# Mutating a nanobody against a Bacillaceae DUF370 protein

A proline marks the binding site on this DUF370 domain-containing protein from Bacillaceae, its rigid ring ending a nonpolar run of loop residues. The site also takes in strand isoleucines, a helical serine and several lysines.

Target sequence: MYIHIGEDHMVRASEIIAIIDKDSAVVPETGKSINLSKGSFKSVVITEKNVYLSPLASSTLKKRSYKGKQDY

Starting nanobody (VHH): QLQLQESGPGLVKPSETLSLTCTVSGGSVSGRYNLWGWIRQPPGKGLEWIGHINYKGKTDYNPSLENRVTISVDTSKNQFSLKLSSVTAADTAVYYCARVDLDEGSFDHRGQGTLVTVSS

Predicted structure:
């Protein structure tokens, strides 16, 4: 199952390690995270391959990601 | 070079609290661009994120576990810890502590893992 995380970017739900609220994270402007928002981001998506800055709320992404894992 | 080491009891009785500590060396738990997290892998299953804590002590937990989880940091010992209350056999897993580096955009440092078995 794929989850949309911003800018038409999709990741497999199984590849997501963690979804982090922006209020828990300080991200430097010069950082190497992949920014999928045009302005402020709302969440950080952790996978083994990449760290993404997403314009979508962490609560929305957590529902979709953890719902898939709970069904198994 | 950064190293993370899990410690704590490998056997916990049902209904009790699972308690683990991660000792960080070669770096500081107080770094503002770091998130310190706990992950587990039940036998034959994938990795499950438990939660994390930042340098200000702000926590963020997996909603399925949040009623039973406490993550804390001890800056004087350069450690962070996990408490998971009211455990059952479903909580048997290998537990890892980990760092997310928000400057490098990476998740490439974690401990060796420690098996915690919940059994009578």
């Amino acid at each position: 199952m794929y989850i949309h995380i911003g800018e038409d970017h999709m990741v497999r739900a199984s590849e997501i390690i963690a979804i982090i609220d922006k209020d828990s994270a300080v991200v430097p402007e010069t950082g190497k995270s992949i920014n999928l928002s045009k302005g402020s981001f709302k969440s950080v998506v952790i996978t083994e391959k990449n760290v993404y800055l997403s314009p979508l709320a962490s609560s929305t992404l957590k529902k979709r990601s953890y719902k898939g894992k709970q069904d198994y | 070079q950064l190293q993370l080491q899990e410690s704590g009891p490998g056997l916990v009785k049902p209904s009790e609290t699972l308690s683990l500590t991660c000792t960080v060396s070669g770096g500081s738990v107080s770094g503002r661009y770091n998130l310190w997290g706990w992950i587990r892998q039940p036998p034959g299953k994938g990795l499950e994120w438990i939660g994390h804590i930042n340098y200000k002590g702000k926590t963020d937990y997996n909603p399925s576990l949040e009623n039973r989880v406490t993550i804390s940091v001890d800056t004087s010992k350069n450690q962070f810890s996990l408490k998971l209350s009211s455990v059952t056999a479903a909580d048997t897993a290998v537990y890892y502590c980990a760092r997310v580096d928000l400057d490098e955009g990476s998740f490439d440092h974690r401990g060796q893992g420690t098996l915690v078995t919940v059994s009578s």

Every structure and every effect on binding here is a computed, presumably reasonable guess, and none is measured. Numbering is sequential along each chain, not by antibody convention, and mutations always belong to the binder.

At the start, the binder's CDR1 lies along the target's Ala25 to Pro28 loop, CDR2 sits by target Ile20 and Ser24, and CDR3 reaches target Lys32 and Ile46. Each candidate is built on the best design so far, the incumbent.

## 1. p.Tyr33Arg, p.Leu35Phe, p.Asp103Thr, p.Glu104Ser

Engineered into the starting design, these mutations are predicted to loosen binding greatly. In the incumbent, Tyr33 rests on target Val26 and Pro28, and Leu35 on target Ile20 and Ala25, while binder Asp103 and Glu104 hold target Lys32. The candidate cannot be placed reliably. Disturbed nonpolar packing is a plausible cause, but no mutation can be singled out.

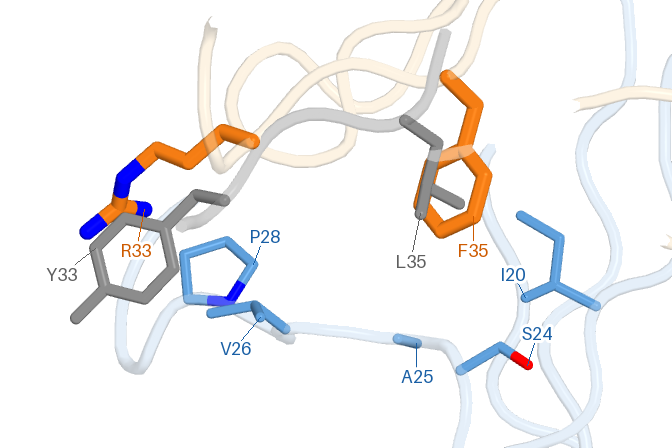
Binder p.Leu35Phe and p.Tyr33Arg, old side chains gray and new ones orange, with target Ile20, Ala25, Val26 and Pro28 in blue. These views use one predicted model apiece and draw its polar contacts as dashes; the text follows the consensus of the predictions, so the two can differ.

## 2. p.Asn54Ile, p.Leu102Ala

This variant, set against the incumbent, is a far weaker binder in the prediction. Binder Asn54 normally hydrogen-bonds to the target's Ser24 backbone, and binder Leu102 covers target Ala25 and Val27. Isoleucine has no polar group and alanine little reach, so either could matter, though no trustworthy pose emerges to check.

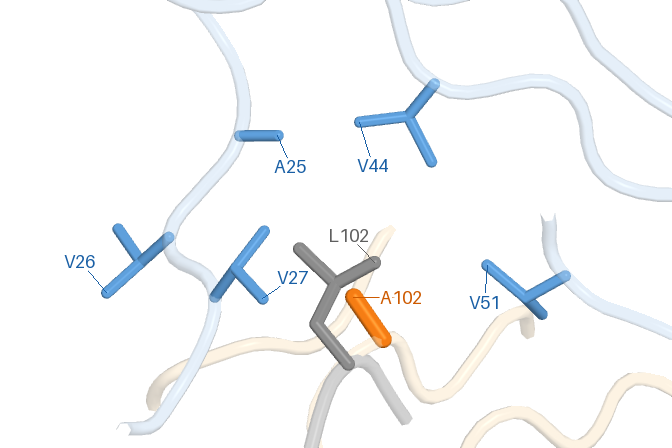
Binder p.Leu102Ala with target Ala25, Val27, Val44 and Val51.

## 3. p.Val29Ile, p.Tyr55Ala

From what the model says, this pair likely has little effect on binding, and the incumbent stays. Binder position 29 has no lasting contact in either form. Ala55 gives up the tyrosine's packing against target Val26, while binder His52 gains a hydrogen bond to target Ser24. The ring seems dispensable, or its loss is offset.

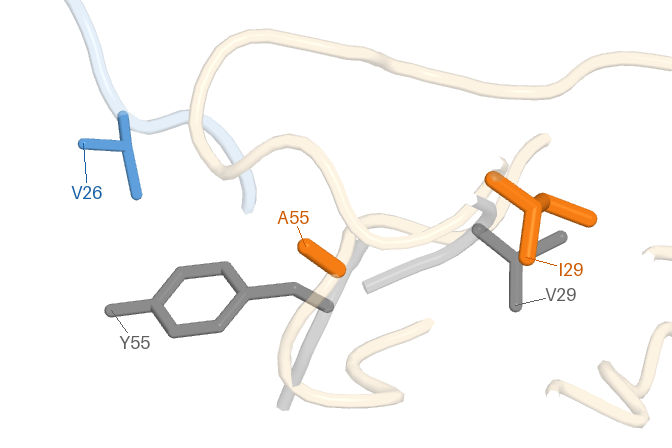
Binder p.Tyr55Ala and p.Val29Ile with target Val26.

## 4. p.Glu104Tyr

This mutation is expected to make the nanobody a looser binder than the incumbent. The salt bridge to target Lys32 dwindles to a glancing touch. Binder Leu102 also leaves target Val27, and binder Phe107 leaves target Ile46, suggesting that the bulky ring unsettles CDR3 more widely.

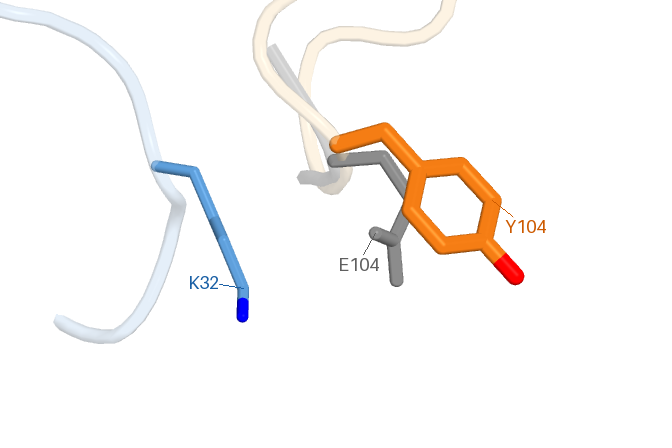
Binder p.Glu104Tyr with target Lys32.

## 5. p.Asp103Glu

Introduced into the incumbent, p.Asp103Glu preserves predicted binding and is not adopted. Both acids lean on target Pro28 and share a main-chain hydrogen bond with target Lys32, which needs no particular side-chain length. Binder Trp49 picks up target Ile17 without evident benefit.

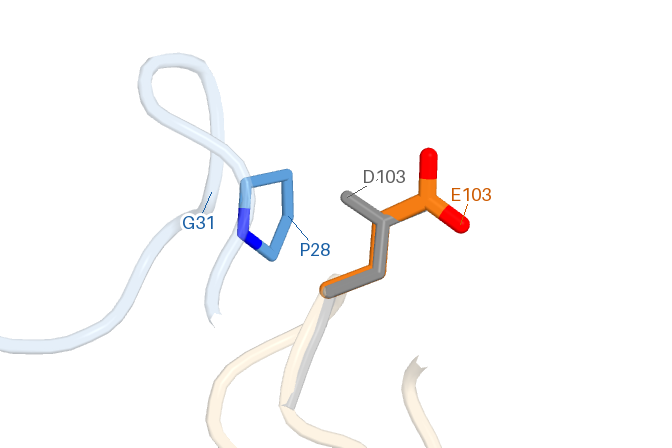
Binder p.Asp103Glu with target Pro28 and Gly31.

## 6. p.Asn54Val, p.Tyr55Arg, p.Tyr61Arg, p.Gly105Ala

This variant is modelled as a binder equivalent to the incumbent, which stays. Val54 loses the hydrogen bond to target Ser24 but reaches target Ile20. Arg55 bonds to that serine through its backbone and lies along target Ala25 and Val26. Ala105 settles against target Lys32, Ser33 and Val51, while position 61 still only grazes target Lys62. Binder Leu102 loses target Ala25 and Val27, so gains and losses may cancel.

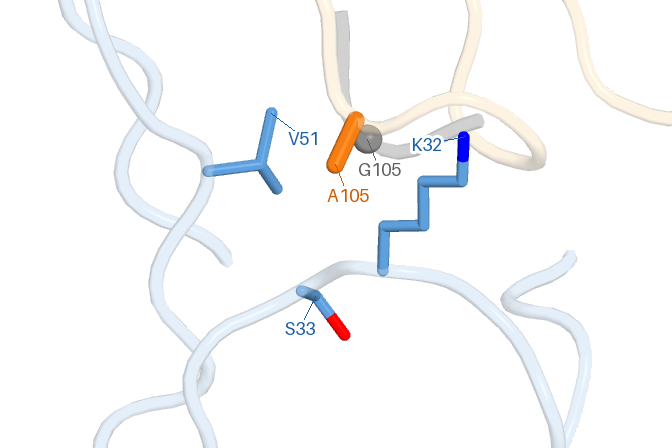
Binder p.Gly105Ala with target Lys32, Ser33 and Val51.

## 7. p.Arg32Asn, p.Asp103Gly, p.Gly105Lys, p.Phe107Tyr

According to the prediction, this set likely diminishes binding. The new pose is uncertain, leaving only the old contacts as clues. Binder Arg32 hardly meets the target, but Gly103 removes a side chain from target Pro28, Lys105 puts positive charge near target Lys32, and Tyr107 brings a hydroxyl toward target Ile17 and Ile46. Any of these could contribute.

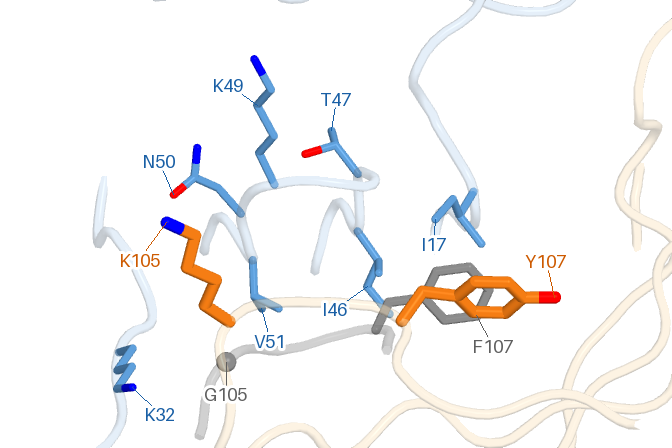
Binder p.Gly105Lys and p.Phe107Tyr with target Ile17, Lys32, Ile46 and Val51.

## 8. p.Thr59Asn, p.Glu104Gln

These mutations leave the nanobody neither tighter nor looser in the model, and are not kept. Position 59 loses a faint contact with target Ser24, and Gln104 merely brushes target Lys32. The salt bridge thus appears expendable here, so the cost of Tyr104 may owe more to shape than to lost charge.

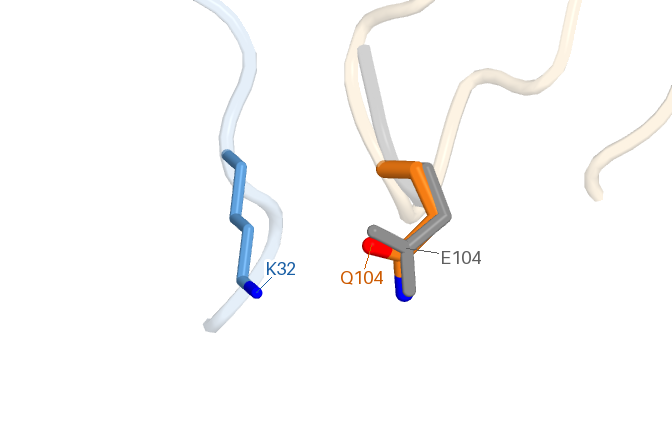
Binder p.Glu104Gln with target Lys32.

## 9. p.Gly31Ser, p.Asn54Gln, p.Gly57Arg, p.Ser106Met

Built into the incumbent, these mutations tighten predicted binding, and all are carried forward. The longer Gln54 hydrogen-bonds to the backbone of target Val26 instead of Ser24, and both it and Arg57 press against that valine. Binder His52 takes over the Ser24 backbone bond. Ser31 and Met106 have little or no contact, so CDR2 is the likelier source of the gain. Some contacts lapse, including binder Leu35 with target Ile20.

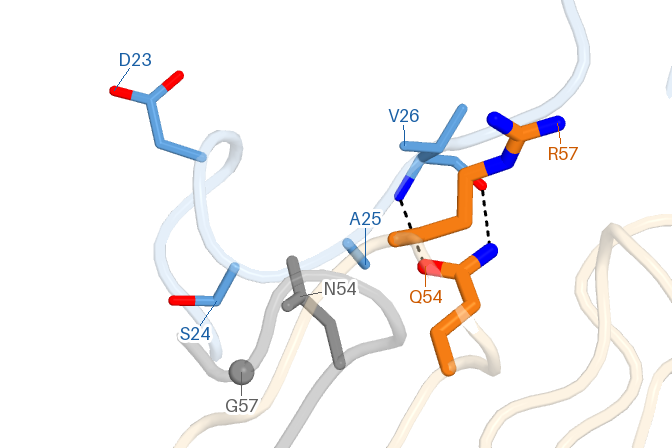
Binder p.Asn54Gln and p.Gly57Arg with target Asp23 through Val26.

## 10. p.Tyr33Gly, p.Asn34Ala, p.Arg57Gly, p.Met106Pro

Set against the new incumbent, this candidate is computed to be a much weaker binder, with no dependable pose. The glycines strip binder Tyr33 from target Val26, Val27 and Pro28, and binder Arg57 from target Val26. Binder Asn34 and Met106 have little or no contact, although replacing them, especially with proline, could reshape their loops.

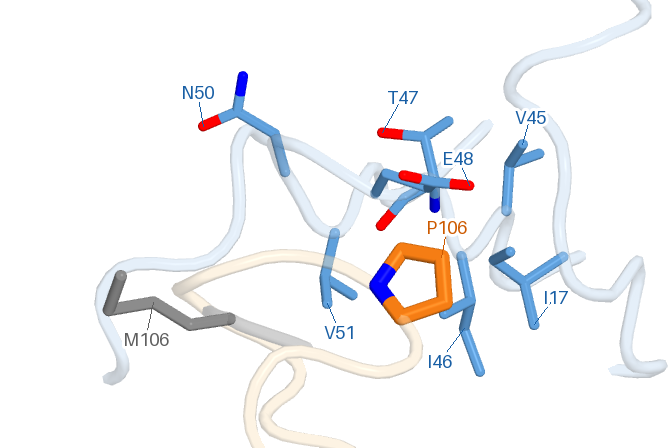
Binder p.Met106Pro, laid onto the earlier design's pose, with target Ile46, Glu48 and Val51.

## 11. p.Lys58Pro, p.Asp103Tyr, p.Glu104Asp, p.Phe107Arg

From what the model says, this combination likely diminishes binding sharply. Pro58 trades the lysine's spread across target Asp23 to Val26 for a backbone bond to Ser24. Arg107 abandons target Ile17 and Ile46 for Glu48, and the shorter Asp104 scarcely reaches target Lys32. Tyr103 adds packing against target Pro28 and Gly31, but the losses apparently dominate.

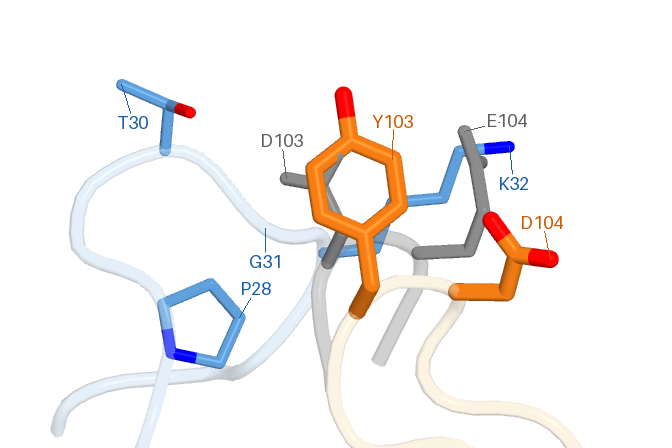
Binder p.Asp103Tyr and p.Glu104Asp with target Pro28, Gly31 and Lys32.

## 12. p.Val100Ile

This mutation is predicted to make the nanobody a far looser binder than the incumbent. Both side chains sit against target Ile46, so the contacts do not explain the drop. There may simply be no room for the extra carbon.

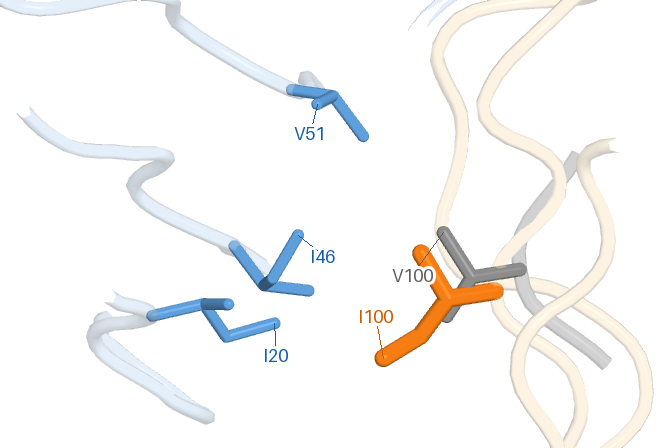
Binder p.Val100Ile with target Ile20, Ile46 and Val51.

## 13. p.Arg32Ser, p.Asp103Tyr

Engineered into the incumbent, this pair tightens modelled binding, and both are kept. Binder position 32 has no stable contact before or after. Tyr103 retains the main-chain bond to target Lys32 and adds contact with target Pro28 and Gly31. Aromatic rings stack well on proline, which could explain the gain, although the tyrosine is not tested alone.

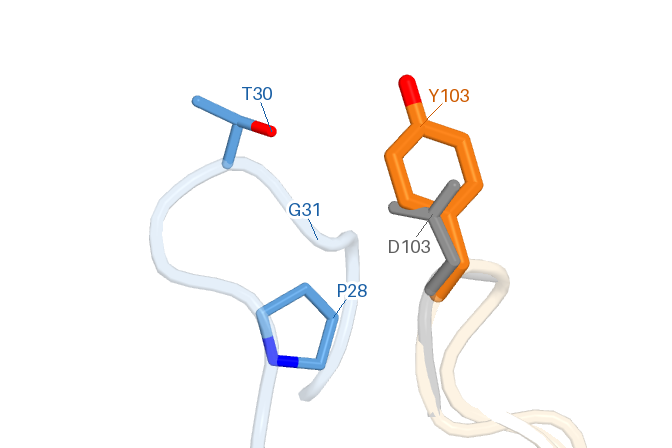
Binder p.Asp103Tyr with target Pro28, Thr30 and Gly31.

## 14. p.Asp60Tyr

The p.Asp60Tyr variant is predicted to be a stronger binder than the incumbent, and replaces it. Tyrosine surrenders the aspartate's hydrogen bond to target Ser24 but stays against that residue and extends to target Ile20. Covering this nonpolar side chain seems worth more than the polar bond.

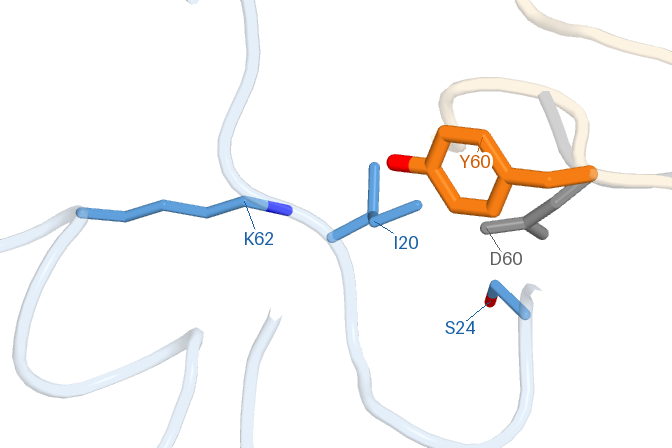
Binder p.Asp60Tyr with target Ile20, Ser24 and Lys62.

## 15. p.Gln54Asn, p.Tyr60Asp

By the model's account, these reversions likely diminish binding greatly. Asp60 forms hydrogen bonds to target Asp21 and Ser24 and a salt bridge with target Lys62, but leaves Ile20. Asn54 retreats from target Val26 to the Ser24 backbone, which binder His52 releases, and binder Leu35 loses target Ala25. The added polar contacts appear to be poor compensation for the lost packing.

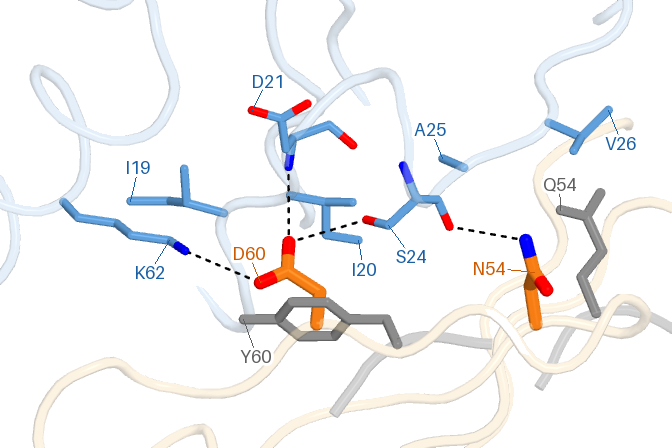
Binder p.Tyr60Asp and p.Gln54Asn with target Ile20, Asp21, Ser24, Val26 and Lys62.

## 16. p.Tyr33Trp, p.His52Asn, p.Gln54Met, p.Glu104His

Together these are expected to make a far looser binder than the incumbent. Each replaces an engaged residue: Tyr33 on target Val26 and Pro28, His52 and Gln54 bonded to the target's backbone, and Glu104 paired with target Lys32. Methionine cannot donate glutamine's hydrogen bond, but the pose is unreliable and the cause remains open.

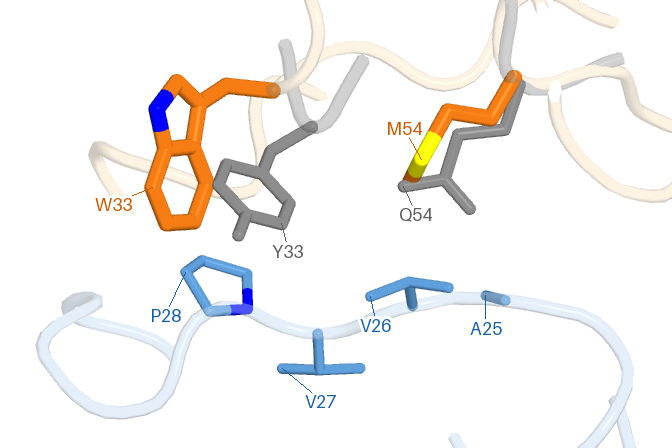
Binder p.Tyr33Trp and p.Gln54Met, laid onto the earlier design's pose, with target Ala25 through Pro28.

## 17. p.Leu35Ala

Placed in the incumbent, p.Leu35Ala severely loosens predicted binding and leaves no credible pose. Leucine's contact with target Ala25 looks modest for so large an effect, so its bulk may also support the surrounding binder loops.

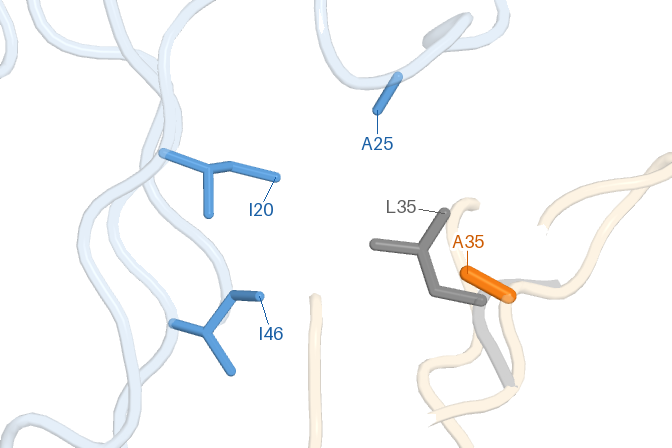
Binder p.Leu35Ala, laid onto the earlier design's pose, with target Ile20, Ala25 and Ile46.

## The resulting design

Candidate 14 is the overall best, with a confidently modelled interface and far better predicted binding than the start. It carries p.Gly31Ser, p.Arg32Ser, p.Asn54Gln, p.Gly57Arg, p.Asp60Tyr, p.Asp103Tyr and p.Ser106Met.

Final sequence: QLQLQESGPGLVKPSETLSLTCTVSGGSVSSSYNLWGWIRQPPGKGLEWIGHIQYKRKTYYNPSLENRVTISVDTSKNQFSLKLSSVTAADTAVYYCARVDLYEGMFDHRGQGTLVTVSS

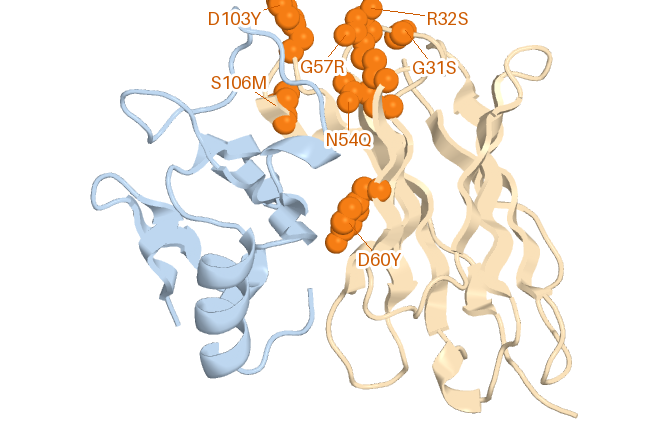
The final complex, target pale blue and binder pale orange, with side chains that differ from the start as orange spheres.

## What this target wants

The predictions favor nonpolar cover, anchored by hydrogen bonds to the target's backbone. Along the target's Ala25 to Pro28 loop, that means binder tyrosines at 33 and 103, leucines at 35 and 102, and long side chains at 57 and 58. Binder His52 and Gln54 supply bonds to the backbone of target Ser24 and Val26. On the strands, binder Tyr60 covers target Ile20, while binder Trp49, Val100 and Phe107 together cover target Ile17 and Ile46.

The clearest things to avoid in the binder, each tested alone, are alanine at 35, isoleucine at 100, tyrosine at 104 and aspartate in place of tyrosine at 60. Glutamate suits position 104 opposite target Lys32, though glutamine appears tolerated. The other preferences rest on modelled contacts or grouped mutations and are less certain.